User: On this target, a histidine sits on a helix beside a glutamate, with greasy residues close by, so one binder side chain might meet charge, ring and oil at once. The target is a DEP domain-containing protein from Euteleosteomorpha. What are we starting from?

Target sequence: MNKILNKVPSEKLQRGGKVMRNAILSRAPHMIRDRKYHLKTYRQCCVGTELVDWLVQQSTCVHTRSHAVGMWQVLLEEGVLNHVDQELGFQDKYLFYRFLDDEEEHTPLPSEEEKRESEEELPETILFLAQMGPDALLCMILRKPPGQRTGDDLEIIYDELLHIKALSHLSNTVSLIPPLRHCESYPPL

Starting binder, a 67-residue minibinder: SPLSPSEIRRLRRALAIAIAMKADLEEELAEAEDGSPRRRRSIEARIRFFDRLIRLLRAKLEKEANQ

Computed backbone of the complex, before any changes:
Amino acid sequence: MNKILNKVPSEKLQRGGKVMRNAILSRAPHMIRDRKYHLKTYRQCCVGTELVDWLVQQSTCVHTRSHAVGMWQVLLEEGVLNHVDQELGFQDKYLFYRFLDDEEEHTPLPSEEEKRESEEELPETILFLAQMGPDALLCMILRKPPGQRTGDDLEIIYDELLHIKALSHLSNTVSLIPPLRHCESYPPL
Amino acid sequence: SPLSPSEIRRLRRALAIAIAMKADLEEELAEAEDGSPRRRRSIEARIRFFDRLIRLLRAKLEKEANQ
């Protein structure tokens, strides 16, 4: 139950994190900076809501904020993006995250060549993250206790179950399974 | 025709959901032992639905793995 993701090679995900960071530095460099919150200074970090905003704006294959959350979660599970000081998953909130390459104080900025290479790789990187994002998002939702799932979480669950209605033609007798009568915790099927 | 890798991933996600929902409902049913008979029957109906769904999804995924 806890492992619904197909594994992608770690090397590809680590490269994906670098591509995403380099694209942010090229297109929206203000997003990675020192930030002060509650008398603490957090070095070279990003805000969760800004990361979601940015990603949705980069590609038409990223349609919803929840999809973008799942995409960032893929990178977080690989360790190439992390919350600055807690063991938190990725959330579309005012929370601070740091790329692995920014963990060290003197990490060099990408060269012009590295920026160009990252720009060329960005569409493929977004594509494979977009394919993995729904798995990561769902895994986060299912780890929650049922009472802590939000209405948005339940919509995501419902949408995933709707896709299997096309499979009802695989067994005519199964296609007649009665829908749930009452499910305030679960969307109707 | 065979399912695409994307479609197989969707089936695996749906299977994970169905397993989790059934487990959650089984816990809810245990907590509702002293509750109304109508509530218990509703929970039981939902358990039966997800149990059928689990069997369907496992059968389909098994077929795809053998191709």
């Amino acid at each position: 139950m806890n492992k619904i993701l197909n594994k992608v090679p770690s090397e590809k995900l680590q490269r994906g994190g670098k591509v995403m960071r380099n694209a942010i530095l090229s297109r929206a460099p203000h997003m990675i900076r020192d930030r002060k919150y509650h008398l603490k200074t957090y070095r070279q970090c990003c805000v969760g809501t800004e990361l979601v905003d940015w990603l949705v704006q980069q590609s038409t294959c990223v349609h919803t904020r929840s999809h973008a959350v799942g995409m960032w979660q893929v990178l977080l599970e690989e360790g190439v993006l992390n919350h600055v000081d807690q063991e938190l998953g990725f959330q579309d909130k005012y929370l601070f995250y740091r790329f692995l390459d920014d963990e060290e104080e003197h990490t060099p900025l990408p060269s012009e060549e590295e920026k160009r290479e990252s720009e060329e790789e960005l569409p493929e990187t977004i594509l494979f993250l977009a394919q993995m994002g729904p798995d990561a998002l769902l895994c986060m939702i299912l780890r929650k206790p049922p009472g802590q799932r939000t209405g948005d979480d339940l919509e995501i669950i419902y949408d995933e179950l709707l896709h299997i209605k096309a499979l009802s033609h695989l067994s005519n007798t199964v296609s007649l399974i009665p829908p749930l009568r009452h499910c305030e915790s679960y969307p109707p099927l | 025709s065979p399912l695409s890798p994307s479609e197989i991933r969707r089936l695996r996600r749906a299977l994970a959901i169905a397993i989790a929902m059934k487990a959650d409902l089984e816990e809810e049913l245990a907590e509702a032992e002293d509750g109304s008979p109508r509530r218990r029957r509703s929970i039981e109906a939902r358990i039966r639905f997800f149990d059928r769904l689990i069997r369907l999804l496992r059968a389909k995924l098994e077929k795809e793995a053998n191709q």

Model: That histidine is H163, and its neighbor is E160. In the starting model, binder R10 pairs with E160 and hydrogen-bonds to H163. Binder R13 forms salt bridges with target D135 and E160, A14 rests on I164, I17 lies among L138, I157 and L161, and D24 pairs with R149. On the binder's second helix, F49 covers I177. Here "tighter" and "weaker" reflect computed interface scores, not measured affinities, and the structures are computed too.

User: Take M21→L/E44→R as the first candidate. Position 21 is on helix 1, 44 on helix 2. What happens?

Model: It is predicted to bind more tightly, so both mutations enter the running best. M21 only grazes target L142, R149 and I157, and L21 is just as light on R149, I157 and Y186. R44 touches nothing steadily, as E44 did. The pose shifts, however, and binder F49 and L56 now reach T173, with L56 also on L170. The gain may come from that added apolar contact, but neither mutation can claim it.

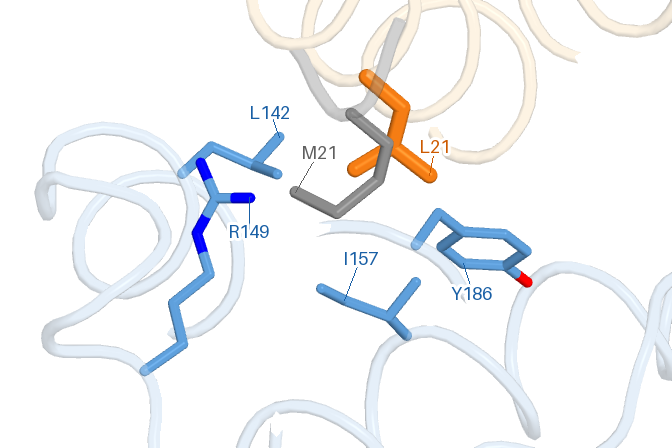
M21→L near target L142, R149, I157 and Y186, with the old side chain gray, the new one orange and the target blue. Throughout, dashed lines are the polar contacts of just the one model drawn; the text goes by what most predictions agree on, which may be fewer bonds.

User: Now R46→M/K60→R, both on helix 2?

Model: This candidate is predicted to bind more weakly than the running best, which stays unchanged. R46 lies against target P188 and L189, while M46 only brushes P179 and R181. K60 rests on H169, and R60 makes just a light touch on L170. Binder R13 also loses P134, and L56 loses L170. Thinner contact at both sites probably contributes, though the pair can't be separated.

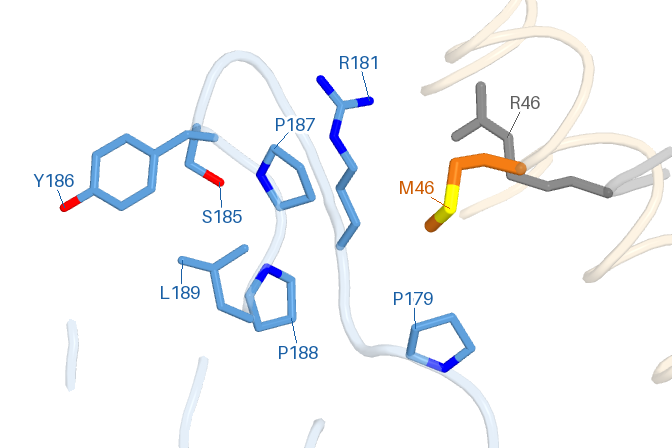
R46→M beside target P179, R181, P188 and L189.

User: What about L21→F/R46→A?

Model: Weaker binding is predicted again, and neither mutation is kept. F21 actually settles more firmly on target I157 than L21 does, and binder L53 gains I164. A46, though, has no steady contact where R46 covered P188 and L189. Alanine is probably too short to replace that arginine, but the larger ring at 21 could also carry a cost.

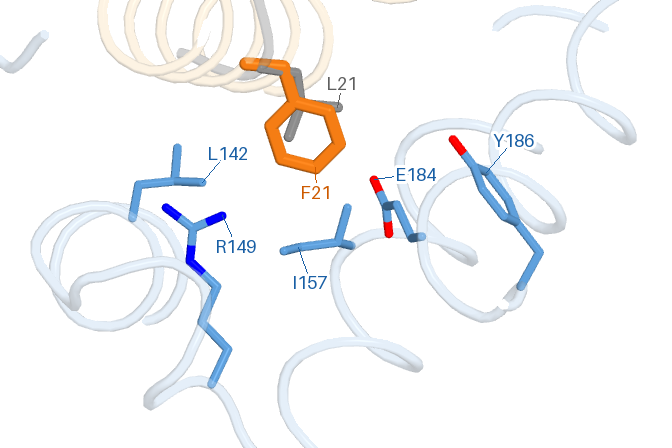
L21→F near target L142, R149, I157 and Y186.

User: And R10→Q/L21→H, both on helix 1?

Model: It is predicted to bind far more weakly, and the running best stands. There R10 hydrogen-bonds to target H163 and packs against it, while L21 makes only slight contacts. The model finds no dependable placement for the variant, so its new contacts can't be read. One likely factor is that glutamine lacks the positive charge that suits nearby E160, but H21 may share the blame.

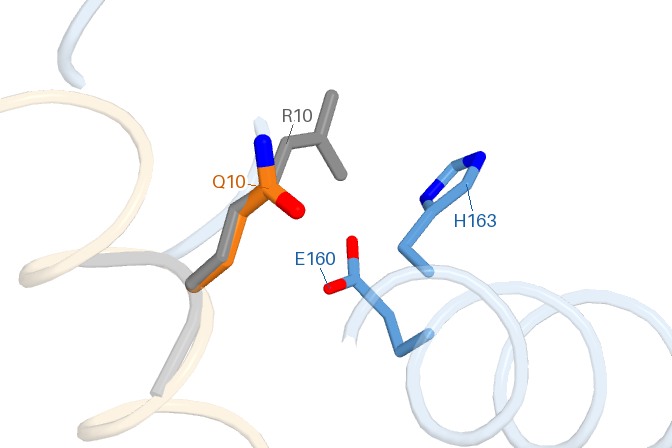
R10→Q laid onto the earlier design's pose, with target E160 and H163.

User: Consider A20→S/F50→I, one mutation on each helix.

Model: The prediction is much weaker binding, so both are dropped. A20 sits on target L142, and F50 has no steady contact in the running best. Once more the variant has no trustworthy pose. Those modest starting contacts don't explain so large a drop.

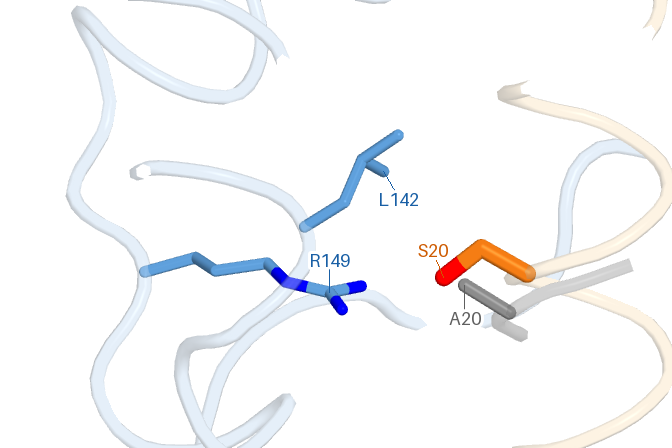
A20→S near target L142 and R149.

User: Does A14→Q/L21→T change the picture?

Model: It is predicted to bind more weakly, and the running best is kept. Q14 still rests on target I164, as A14 does, and T21 moves onto P178. The pose shifts around them: binder F49 gains L167 and L170 but gives up I177, L53 gains I164, and L11 loses both I164 and L167. A longer, polar side chain probably suits the greasy surface at I164 less well than alanine, though T21 changes too.

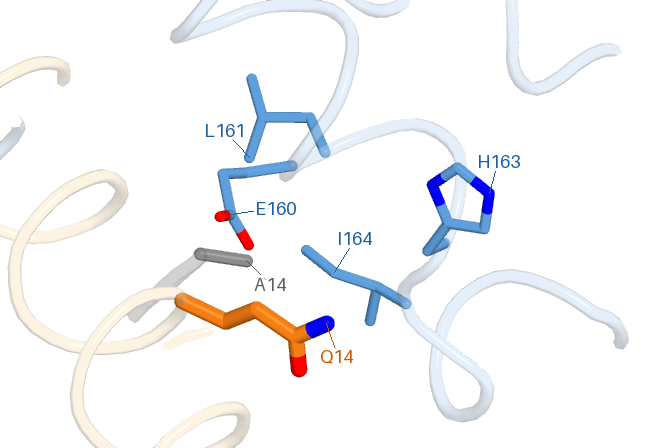
A14→Q beside target E160, L161, H163 and I164.

User: Next, R13→M/A20→E, again on helix 1.

Model: Far weaker binding is predicted, and neither mutation is carried forward. R13 bridges to target D135 and E160 and also lies on P134 and L138; A20 sits on L142. No reliable pose emerges for the variant. Methionine cannot pair with the two acids, and a charged glutamate is a poor match for L142, so either could plausibly do harm.

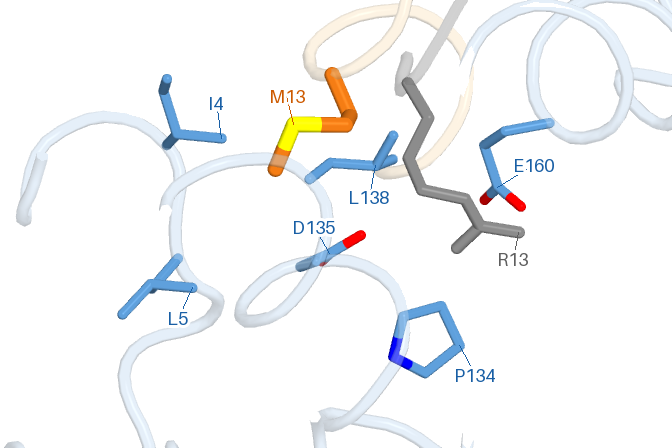
R13→M near target P134, D135, L138 and E160.

User: Then R13→M/F50→Y, which keeps A20?

Model: This one is predicted to bind more weakly, so the running best holds. Here the pose is readable: M13 packs on target I4, L5, D135, L138 and E160, but the salt bridges of R13 are gone. Binder R9 picks up a bridge to D135, Y50 lightly meets L180, and I17 loses I157. Packing by an uncharged side chain probably doesn't make up for the lost charge pairing.

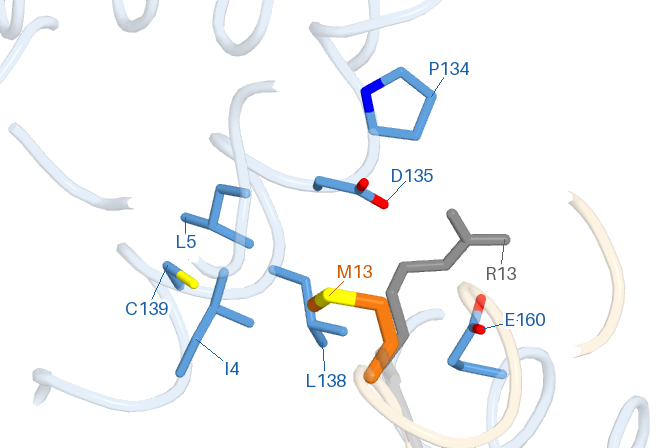
R13→M among target I4, L5, D135, L138 and E160.

User: How about A20→I/L21→V?

Model: It is predicted to bind far more weakly, and both are rejected. A20 packs on target L142, while L21 only skims R149, I157 and Y186. The variant's placement is too uncertain to interpret. Both replacements are apolar, so polarity is not the issue, and the contacts don't reveal the cause.

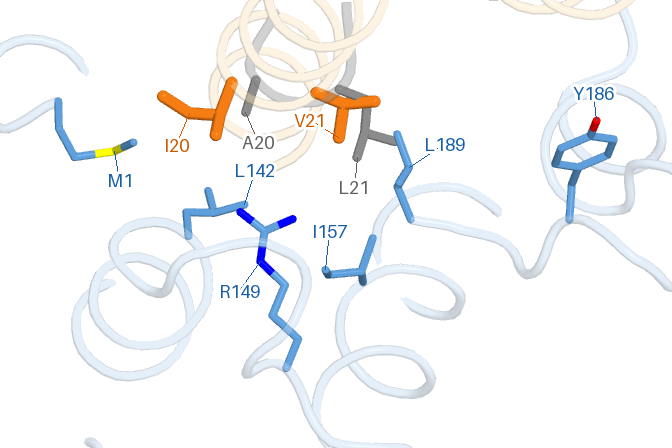
A20→I and L21→V near target L142, R149, I157 and Y186.

User: Try R10→H/A14→S, close to the histidine we began with.

Model: Weaker binding is predicted, and the running best is unchanged. On paper the contacts look rich: H10 hydrogen-bonds to target E160 and H163 and packs on H163, while S14 stays on I164 and hydrogen-bonds to the backbone of E160. Binder L11, however, loses I164. Histidine is often uncharged, so it is probably a poorer partner for E160 than arginine, though S14 may matter as well.

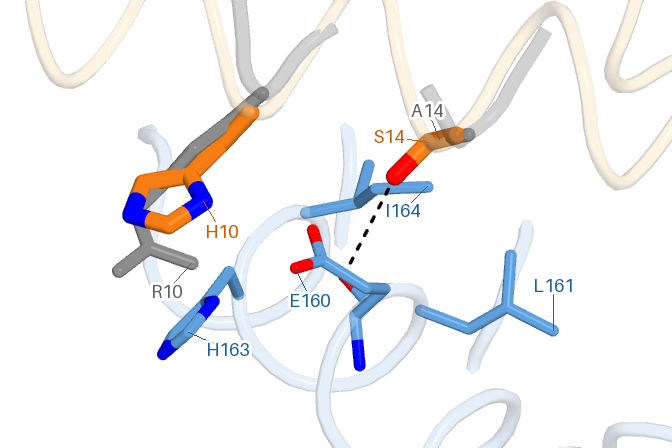
R10→H and A14→S beside target E160, H163 and I164.

User: What of L25→Y/L56→V, with 25 on helix 1 and 56 on helix 2?

Model: It is predicted to bind more tightly, and both mutations join the running best. L25 had no steady contact, whereas Y25 hydrogen-bonds to the backbone of target R181. V56 keeps L170 but gives up T173. Binder R46 also gains a hydrogen bond to the backbone of P179. Tyrosine's hydroxyl offers polar contact that leucine cannot, a likely help, but V56 came along with it.

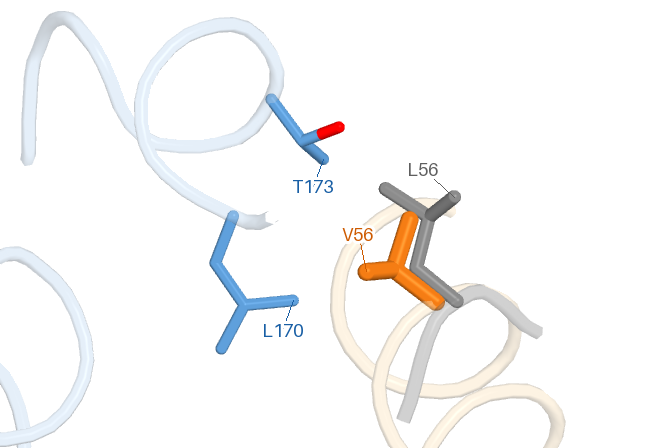
L56→V near target L170 and T173.

User: Next is R12→S/F50→D.

Model: Predicted binding is far weaker, so neither stays. In the running best, R12 packs on target I4 and F50 now covers P178 and L180. S12 reaches nothing steadily, and D50 hydrogen-bonds to Y158 instead. As the pose shifts, binder R10 gains I164 and L21 gains I157 and Y158, but E7 loses L167 and R13 loses P134 and D135. Trading an aromatic ring for an acid probably suits that apolar patch badly; the loss at I4 may add to it.

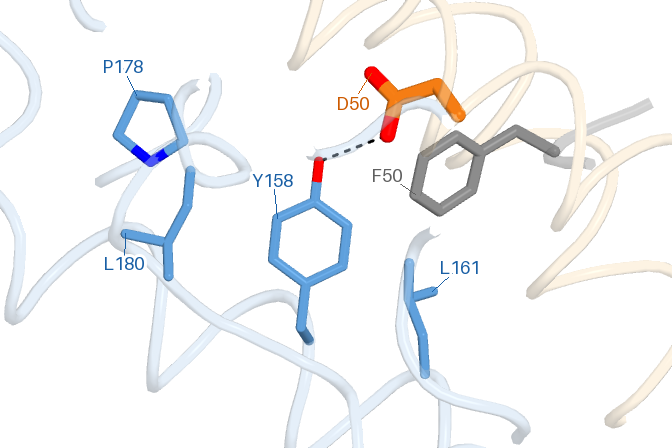
F50→D near target Y158, P178 and L180.

User: And R12→N/L57→Y?

Model: This candidate is also predicted to bind far more weakly, and it is set aside. N12 keeps only a faint touch on target I4. L57 packs on I164, whereas Y57 spreads light contacts over L161, I164, L167 and V174. Binder E7 loses L167, and I17 loses I157. The shorter asparagine probably covers I4 less well, but Y57 could be equally responsible.

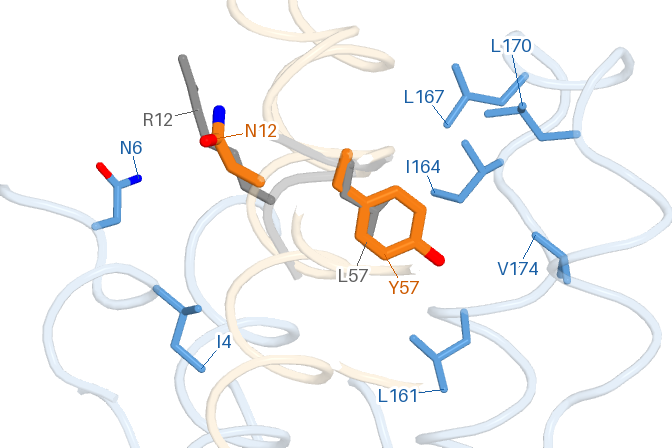
R12→N and L57→Y near target I4, L161, I164, L167 and V174.

User: Suppose A20→Y/L21→R goes in.

Model: It is predicted to bind more weakly, leaving the running best as it was. Y20 packs on target M1 as well as L142. R21 bridges to E184 but sits close to R149, another positive charge. Binder I19 gains I4 and K60 gains L170, yet Y25 and R46 lose their backbone hydrogen bonds and F49 loses P178. Repulsion between R21 and R149 may contribute.

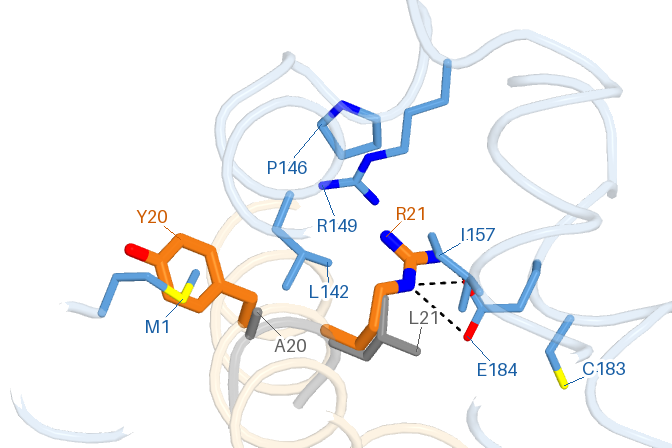
A20→Y and L21→R near target M1, L142, R149 and E184.

User: Now R13→Y/E28→G.

Model: Much weaker binding is predicted, and both are discarded. R13 holds its salt bridges to target D135 and E160, while E28 has no steady contact. The variant yields no pose worth reading. Tyrosine lacks the positive charge to pair with those acids, a probable factor, though glycine can also loosen a helix.

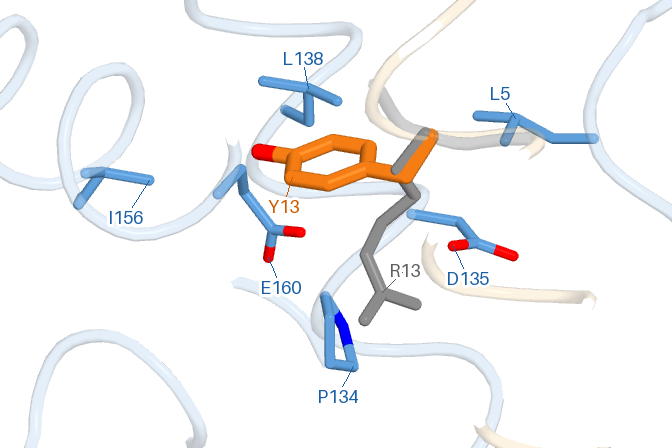
R13→Y laid onto the earlier design's pose, with target D135, L138 and E160.

User: What does A14→L/E28→M do?

Model: It is predicted to bind far more weakly, and the running best survives. A14 lies on target I164; E28 again starts without steady contact. With no settled pose, the new contacts are unknown. Leucine's extra bulk may crowd the helix against I164, but M28 can't be ruled out.

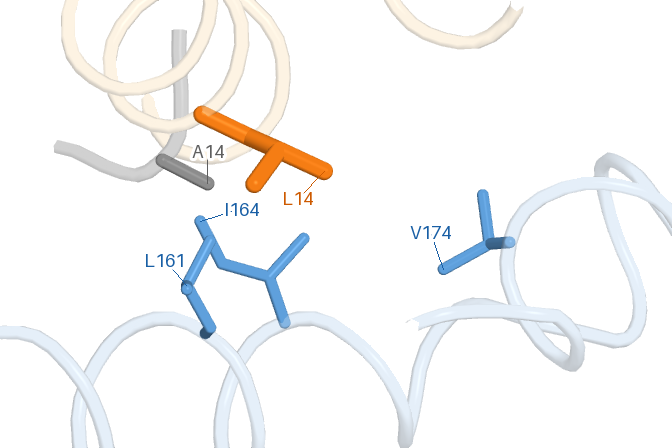
A14→L near target L161, I164 and V174.

User: And P2→R/A20→T, the first in the loop before helix 1?

Model: This candidate is predicted to bind more tightly, and both mutations are carried forward. R2 touches the target no more than P2 did. T20 stays on target L142, and binder Y25 moves its hydrogen bond from the backbone of R181 to that of L180. These small changes don't explain the gain, so credit remains shared.

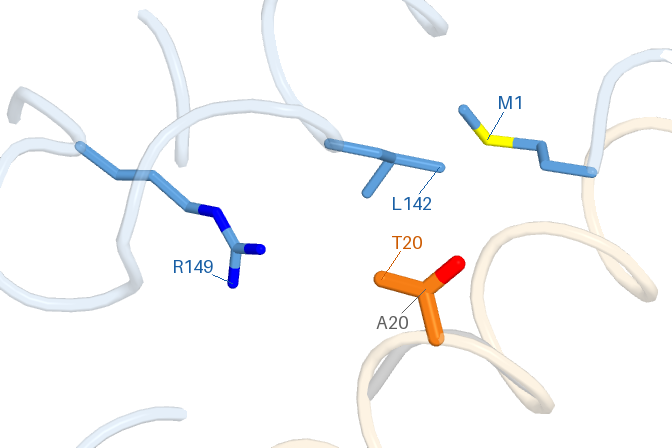
A20→T near target M1, L142 and R149.

User: Which design is the overall best, then?

Model: The running best at this point, which carries P2→R, A20→T, M21→L, L25→Y, E44→R and L56→V. It is predicted to bind far more tightly than the start.

Final binder: SRLSPSEIRRLRRALAIAITLKADYEEELAEAEDGSPRRRRSIRARIRFFDRLIRVLRAKLEKEANQ

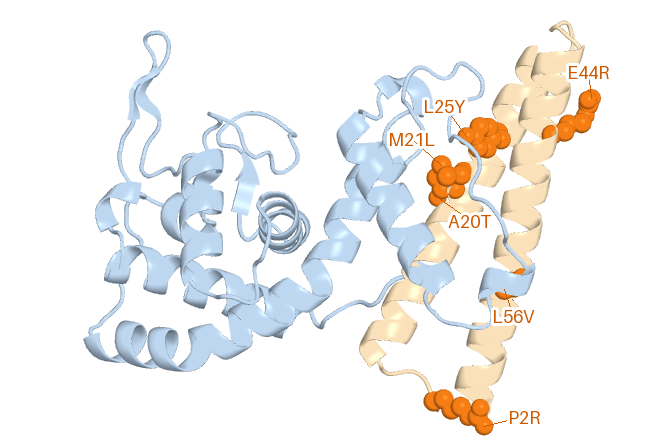
The whole final complex, target pale blue and binder pale orange, with the side chains that differ from the start as orange spheres.

User: So what does this target want from a binder?

Model: The predictions favor positive charge facing the target's acids. R13 pairs with D135 and E160, and R10 meets E160 and H163; every replacement tried at either position scores worse, although always alongside another mutation. R12, over I4, also looks worth keeping.

Between and beyond those arginines, the surface wants close apolar packing. I17 fits among L138, L142, I157 and L161. A14 rests on I164, where glutamine, serine and leucine all come with weaker predictions, so alanine is the safest choice. At 20, against L142, threonine appears in a gain, while serine, glutamate, isoleucine and tyrosine appear in losses; no simple rule of size or polarity covers that. Leucine is the favored choice so far at 21.

On helix 2, F49 and F50 cover the stretch from V174 to L180, and an acid at 50 looks risky. R46 reaches P178, H182 and the backbone of P179, and shorter or uncharged substitutes fare worse. V56 and L57 rest on L170, while Y25 on helix 1 adds a hydrogen bond to the backbone of L180. Above all, the predictions advise against giving up the arginines that face D135 and E160. Since mutations were tried in pairs, the other single-position lessons remain tentative.